# Editing a minibinder against a bacterial zinc ribbon protein

The target was a putative zinc ribbon domain-containing protein from bacteria.

Target sequence: MNEEMKFCQSCGMPMQTAGDFGTEADGGASADYCVYCYKNGAFTEAYTMEEMIRHCAEFHEEFRDENGKSYTREEAVRLMREYFPTLKRWSK

Starting binder sequence: SIIEELRELFAKNPKDADKALIIAQKIIKKRKGLSSKEINKIIFVKWNYLKEAYKDDPPRMRRKLLGLILWVKLQ

A model of the two together, with the target as the first chain:
Amino acid sequence: MNEEMKFCQSCGMPMQTAGDFGTEADGGASADYCVYCYKNGAFTEAYTMEEMIRHCAEFHEEFRDENGKSYTREEAVRLMREYFPTLKRWSK
Amino acid sequence: SIIEELRELFAKNPKDADKALIIAQKIIKKRKGLSSKEINKIIFVKWNYLKEAYKDDPPRMRRKLLGLILWVKLQ
Repeated sequence: MNEEMKFCQSCGMPMQTAGDFGTEADGGASADYCVYCYKNGAFTEAYTMEEMIRHCAEFHEEFRDENGKSYTREEAVRLMREYFPTLKRWSK
Repeated sequence: SIIEELRELFAKNPKDADKALIIAQKIIKKRKGLSSKEINKIIFVKWNYLKEAYKDDPPRMRRKLLGLILWVKLQ
């Protein structure tokens, strides 16, 4: 088990190997953000939290429970409004 | 352990990620009372599986992972 379990503070993606981490302006690895969210010292998308949630909620049909049933858009939005504020990018 | 059970499940289903993920969620649901540390390990195991299963489609891998995280939070 890896002792350093890090999660992207923008999207929740786990970060383990060097290629998972985003980059600062000087090329150094970001401690907080993944390669998909953060490049050259900036977020790749200038979303507010609500814009991020709305974007991700478009794919709610891919979010399945233990019976294979997809979440509704509204359920996905509600859960993301609970989850994303726990991440540094969205907490302030 | 639940971690070993999940790894064996994923090893048996390298190509059928949707089916494997549904079975994994049934296994996790039977094990209510998981600590935050165990939940993080579960997310990590599933992420490693998704990286391989969707290696040619990172946007889809990321969507599946988000759905998994949200499902875990619902439990």

All structures and binding outcomes here were predicted by computation, and none was measured.

## Hydrophobic contacts and their borders

Trial 1 made the binder edits I22→V + F44→L. I22, in helix 2, touched target G68, while F44, in helix 3, lay against target M5, P14 and Q16. The modelled interaction was about as strong as before, and the starting design was retained. V22 still reached target G68, and L44 kept target M5 and Q16 but lost P14, suggesting some tolerance for smaller side chains.

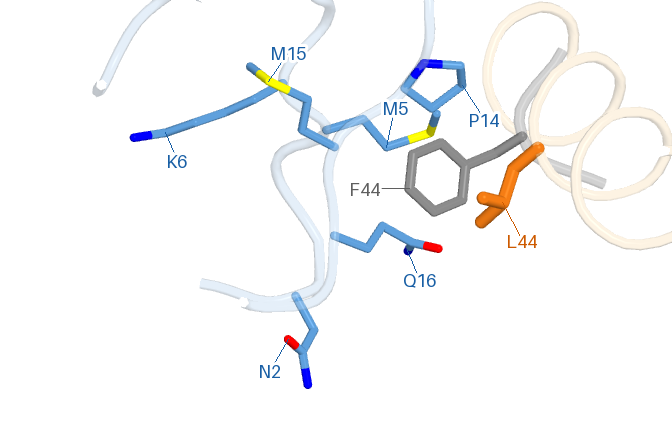
F44→L, with the old side chain in gray, the new one in orange, and target residues including M5, P14 and Q16 in blue. Each close-up shows one of several predicted models, with close polar atoms joined by dashes; a bond that most other predictions lack is treated as absent in the text.

Trial 2 combined I43→V + L66→V. Binder I43 rested on target F7, and L66, in helix 4, sat among target C56, F63 and F84. The result was a poorer predicted binder and was set aside. It could not be placed reliably on the target, so its contacts were unknown. Valine may have been too short to fill one or both hydrophobic sites.

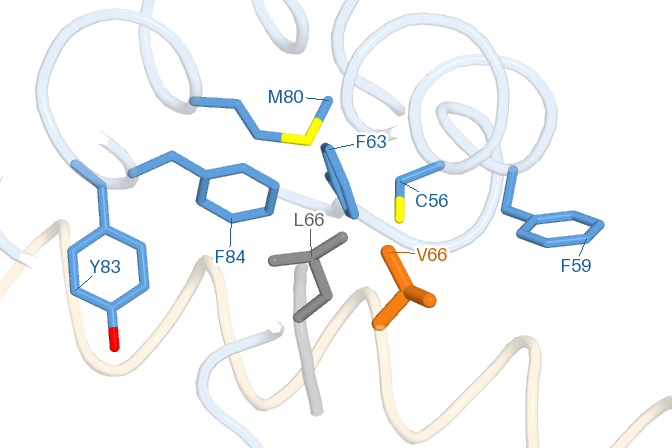
L66→V among target C56, F59, F63, M80, Y83 and F84.

Trial 3 introduced K29→R + I43→V + I69→Y + L74→W. Binder K29 formed a salt bridge with target E66, I43 touched target F7, I69 met target G12 and Y83, and L74 met target Y71. The modelled interaction became far weaker, and the edits were dropped. No dependable binding arrangement emerged. The added aromatic rings may have crowded helix 4 away from the target, although I43→V, shared with trial 2, could also have contributed.

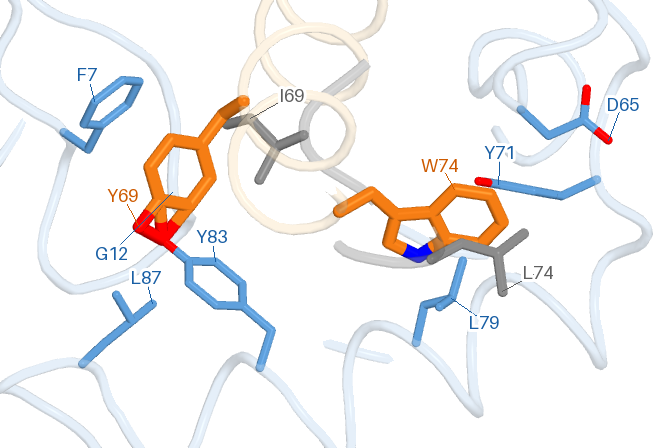
I69→Y + L74→W near target G12, Y71, L79 and Y83.

Trial 4 tested R63→L + W71→L in helix 4. Binder R63 lay along target F59 and formed a salt bridge with target E62. Binder W71 contacted target D65, E66 and Y71, with a hydrogen bond to E66. Predicted binding was essentially unchanged, so neither edit was adopted. L63 touched target C56, F59, E62 and F63, while L71 stayed against target D65 and E66. Binder R60 and K64 now paired with target E62, perhaps compensating for the missing arginine.

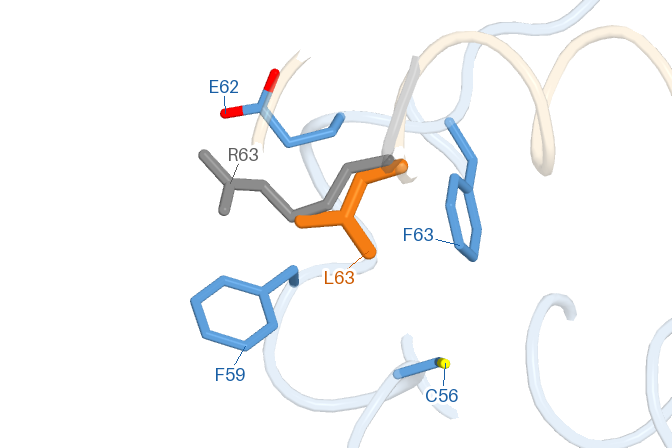
R63→L beside target C56, F59, E62 and F63.

Trial 5 made the single edit F44→I, replacing the ring that covered target M5, P14 and Q16. This was about as good a predicted binder as the starting design, which stayed in place. I44 touched only target M5, so the ring's wider coverage appeared dispensable in this setting.

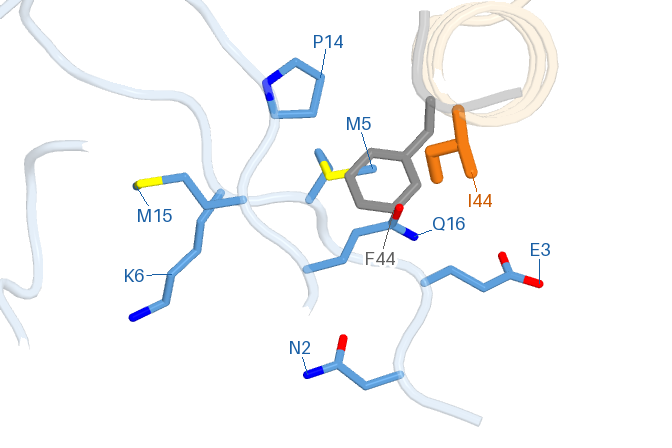
F44→I near target M5, P14, M15 and Q16.

## Around target F63 and the neighbouring loop

Trial 6 brought together K41→L + W47→M + G67→V + L70→I. In helix 3, K41 touched target M5, and W47 spanned target P14, Q16 and D20. In helix 4, G67 grazed target F63, and L70 nestled among target F63, L79, M80 and Y83. The variant was a far poorer predicted binder and was discarded. Its position on the target was uncertain. Valine may not have fitted where glycine had been, but the effects of the edits could not be separated.

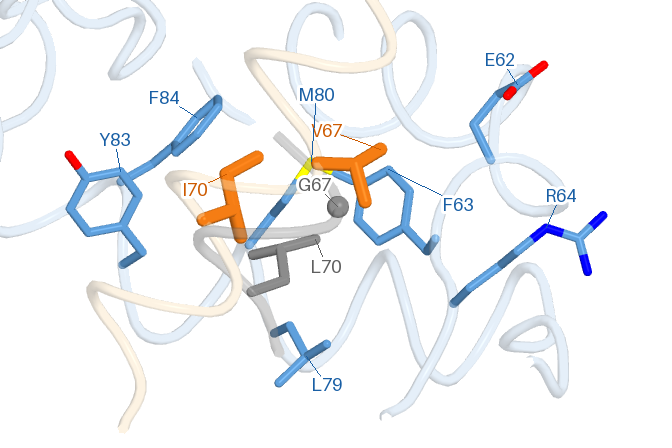
L70→I + G67→V near target F63, L79, M80 and Y83.

Trial 7 applied R62→W + R63→N. Binder R62 leaned on target Y36, and R63 engaged target F59 and E62. The modelled interaction weakened, and both arginines stayed. W62 contacted target C11, M52 and C56 instead of Y36, while N63 retained only target F59. Binder W47 also lost target Q16 and D20. Since trial 4 had tolerated removing R63, the bulky tryptophan or the short, polar asparagine seemed a likelier cause than the loss of that salt bridge alone.

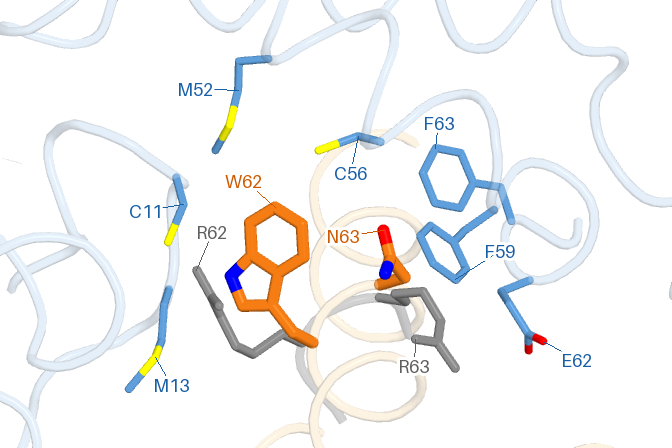
R62→W + R63→N near target C11, M52, C56, F59 and E62.

Trial 8 changed only G67→L, at the binder's glancing contact with target F63. This gave a poorer predicted binder, so glycine remained. L67 reached target E62 and F63, but binder K26 lost its hydrogen bond to the backbone of target E66, and binder P58 left target Y36. A side chain here probably kept helix 4 from seating closely, a reminder that a local gain in contact can cost contacts farther away.

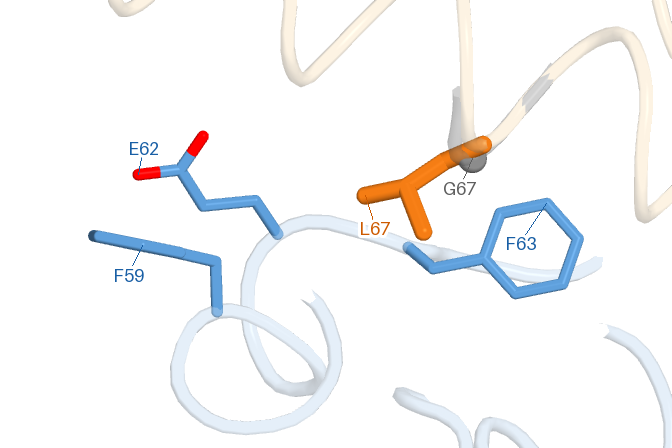
G67→L beside target F59, E62 and F63.

Trial 9 carried I22→S + N40→E + L66→S + L74→A. Binder I22 met target G68, N40 met target M5 and F7, L66 met target C56, F63 and F84, and L74 met target Y71. The modelled interaction was much weaker, and the set was rejected. The complex was too uncertain to yield contacts. Small, polar serine would be a poor match for the hydrophobic site around binder position 66, an explanation consistent with trial 2, though neither trial isolated that position.

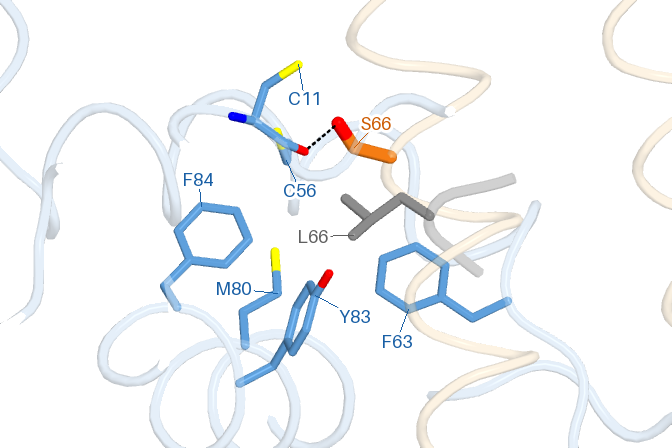
L66→S among target C56, F63, M80, Y83 and F84.

Trial 10 paired K64→Y + W71→I. Binder K64 sat near another positive residue, target R64, while binder W71 lay against target D65, E66 and Y71. A far poorer predicted binder resulted, and the starting design remained the best design so far. With no reliable placement, contacts could not explain the loss. Leucine had been tolerated at binder position 71, so the trouble may have come from isoleucine's branching near the backbone or from the tyrosine's bulk.

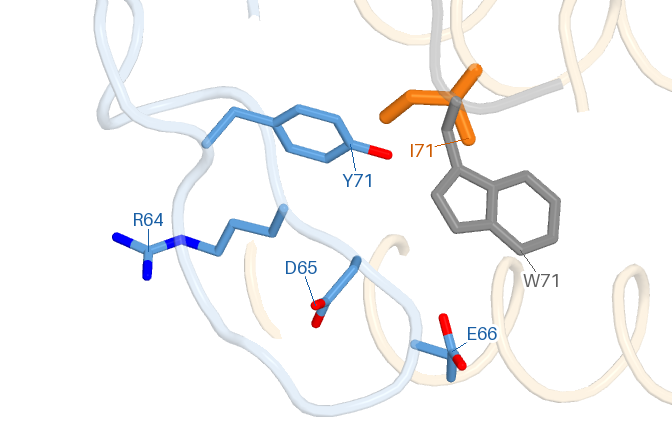
W71→I near target R64, D65, E66 and Y71.

## Helix 3 and the target's N-terminal loop

Trial 11 made the edits W47→F + P59→Q. Binder W47 covered target P14, Q16 and D20, whereas P59, early in helix 4, had no consistent partner on the target. The modelled interaction grew stronger, and this became the best design so far. F47 kept target P14 and D20, Q59 brushed target Y36, and binder L66 gained contact with target Y83. The smaller ring may have fitted the loop better, or replacing proline may have let helix 4 settle differently.

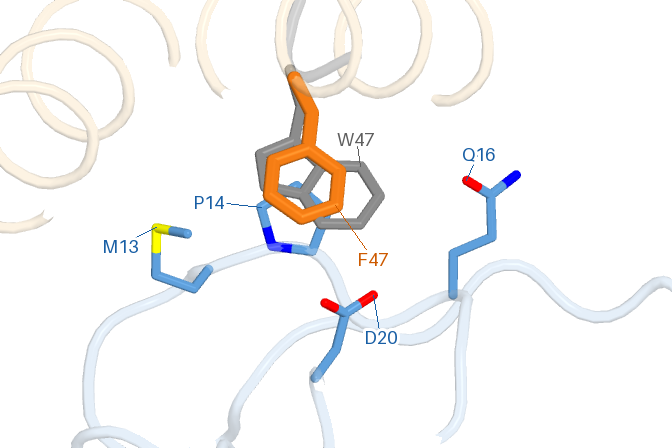
W47→F beside target M13, P14, Q16 and D20.

Trial 12 repeated F44→I in this new background, where F44 touched target M5, F7, P14, M15 and Q16. The design was a better predicted binder, and I44 was carried forward with F47 and Q59. I44 held all those target residues except M15, and binder I43 gained target P14. In trial 5 the same edit had been neutral and had reached only target M5. Its value apparently depended on its surroundings, plausibly the smaller ring one helical turn away at position 47.

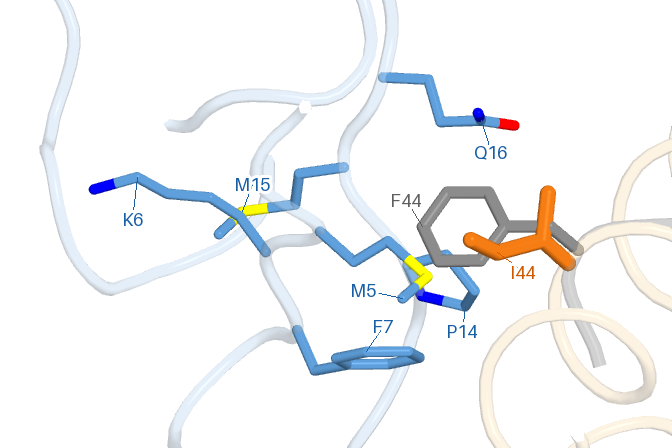
F44→I beside target M5, F7, P14, M15 and Q16.

Trial 13 combined F47→Y + R63→P + I69→T + L70→I. Binder F47 touched target M13, P14 and D20, and R63 engaged target F59 and E62. Binder I69 met target G12 and Y83, and L70 met target F63, L79, M80 and Y83. Predicted binding stayed about level, and the edits were not kept. The binder shifted on the target, with Y47 forming hydrogen bonds to target T17 and D20, and T69 to the backbone of target G12. P63 lacked the salt bridge, and I70 lost target M80 and Y83. The polar gains may have balanced these losses.

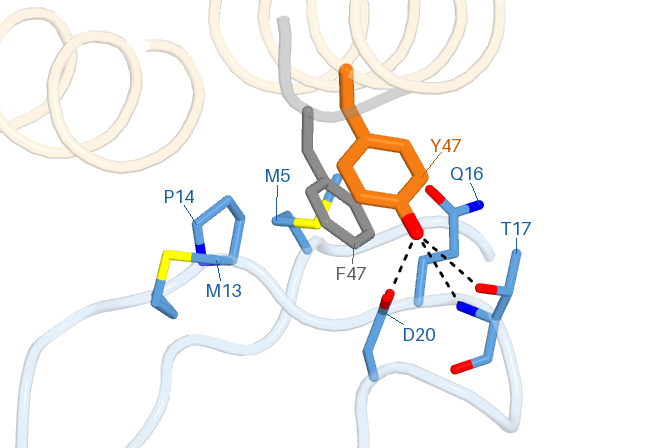
F47→Y near target P14, Q16, T17 and D20.

## The polar edges of the interface

Trial 14 introduced W71→D alone. In the best design so far, W71 rested against target D65 and E66 and formed a hydrogen bond to the latter. The modelled interaction became far weaker, and the variant was set aside. D71 formed a hydrogen bond to target Y71, but binder Q25 and K26 lost their bonds to the backbone of target R64 and E66, and binder K29 lost its salt bridge. In this background, a negative charge beside the acidic loop may have loosened helix 2's hold on it.

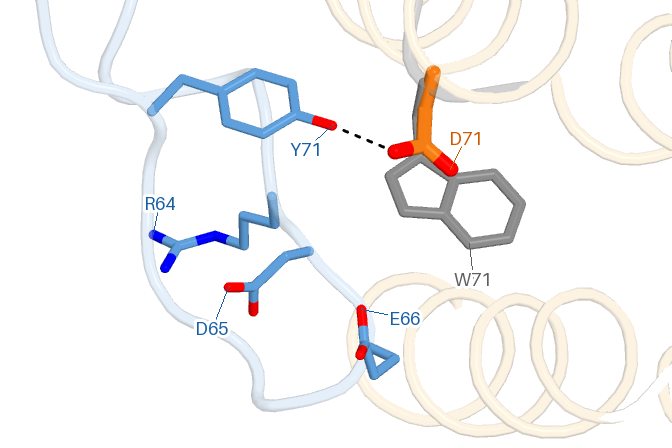
W71→D near target R64, D65, E66 and Y71.

Trial 15 tested N40→M + R63→K. Binder N40 contacted target M5 and F7, while R63 lay on target F59 and paired with target E62. This was a much poorer predicted binder and went no further. M40 lost target F7, and K63 touched target F59 and E62 without a salt bridge, although binder K64 supplied one. Binder Q25 and K26 again lost their bonds to the target backbone. Because some variants had tolerated replacing R63, the change at position 40 may have mattered, but it was not tested alone.

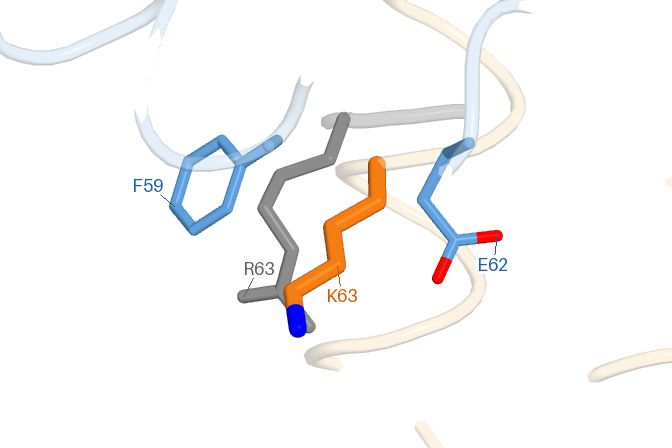
R63→K beside target F59 and E62.

Trial 16 made the edit N48→R in helix 3, where asparagine formed a hydrogen bond with target Q16. The modelled interaction weakened sharply, so N48 was retained. R48 also formed a hydrogen bond with target Q16, and the contacts did not explain the decline.

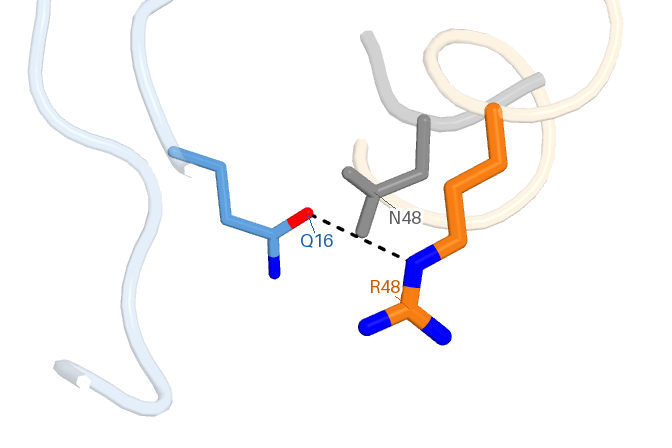
N48→R beside target Q16.

Trial 17 applied R31→E + K46→M + W71→D + V72→L. Of these binder residues, only W71 consistently touched the target, at D65 and E66. R31 lay in a loop, K46 in helix 3 and V72 in helix 4. The result was a far better predicted binder, and all four edits were kept.

D71 lay against target Y71 and formed a hydrogen bond to it, despite the nearby negative charge of target E66. Unlike in trial 14, helix 2 kept its bonds to the target loop, and binder K26 gained one to target N67. E31, M46 and L72 made no lasting contact with the target, yet together they reversed the outcome of W71→D alone. They may have altered the binder's internal packing or charge balance, but their separate roles were unresolved.

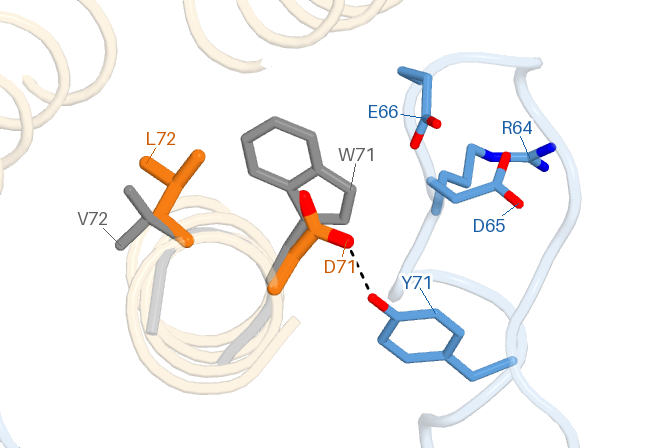
W71→D + V72→L with target R64, D65, E66 and Y71.

## The interface as a whole

The best design overall came from trial 17 and was a far better predicted binder than the start. It carried R31→E + F44→I + K46→M + W47→F + P59→Q + W71→D + V72→L.

Final binder sequence: SIIEELRELFAKNPKDADKALIIAQKIIKKEKGLSSKEINKIIIVMFNYLKEAYKDDPQRMRRKLLGLILDLKLQ

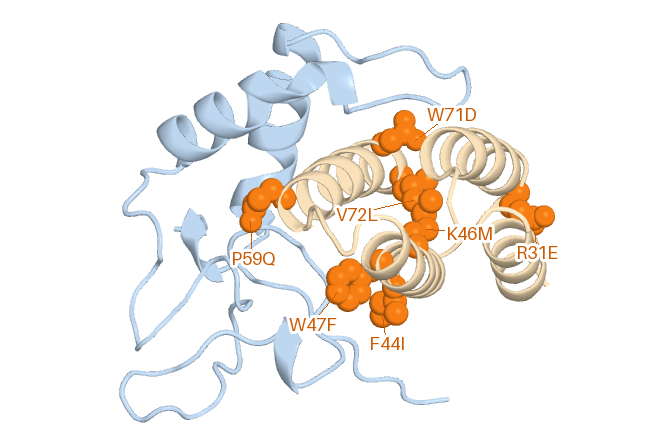
The final complex, with the target in pale blue, the binder in pale orange, and side chains that differ from the start as orange spheres.

The predictions favored an aliphatic face on binder helix 4, with L66 and L70 against the target patch around F63 and Y83, flanked by binder L65 and I69. Glycine suited position 67, probably by leaving room for close approach. On helix 3, they favored moderately sized hydrophobic side chains, I44 together with F47, over the loop around target P14, with asparagine retained at binder positions 40 and 48.

Around these patches, the favored designs offered polar partners. Binder Q25, K26 and K29 held the loop around target E66, binder K51 paired with target D20, and binder R60 and R63 paired with target E62 in the final complex. Aspartate at binder position 71 was favored only alongside E31, M46 and L72.

The clearest edits to avoid were G67→L, N48→R and W71→D on its own. Shrinking L66 and placing large aromatic rings at binder positions 69 and 74 also accompanied weaker predicted binding, though those changes were only ever tested with others.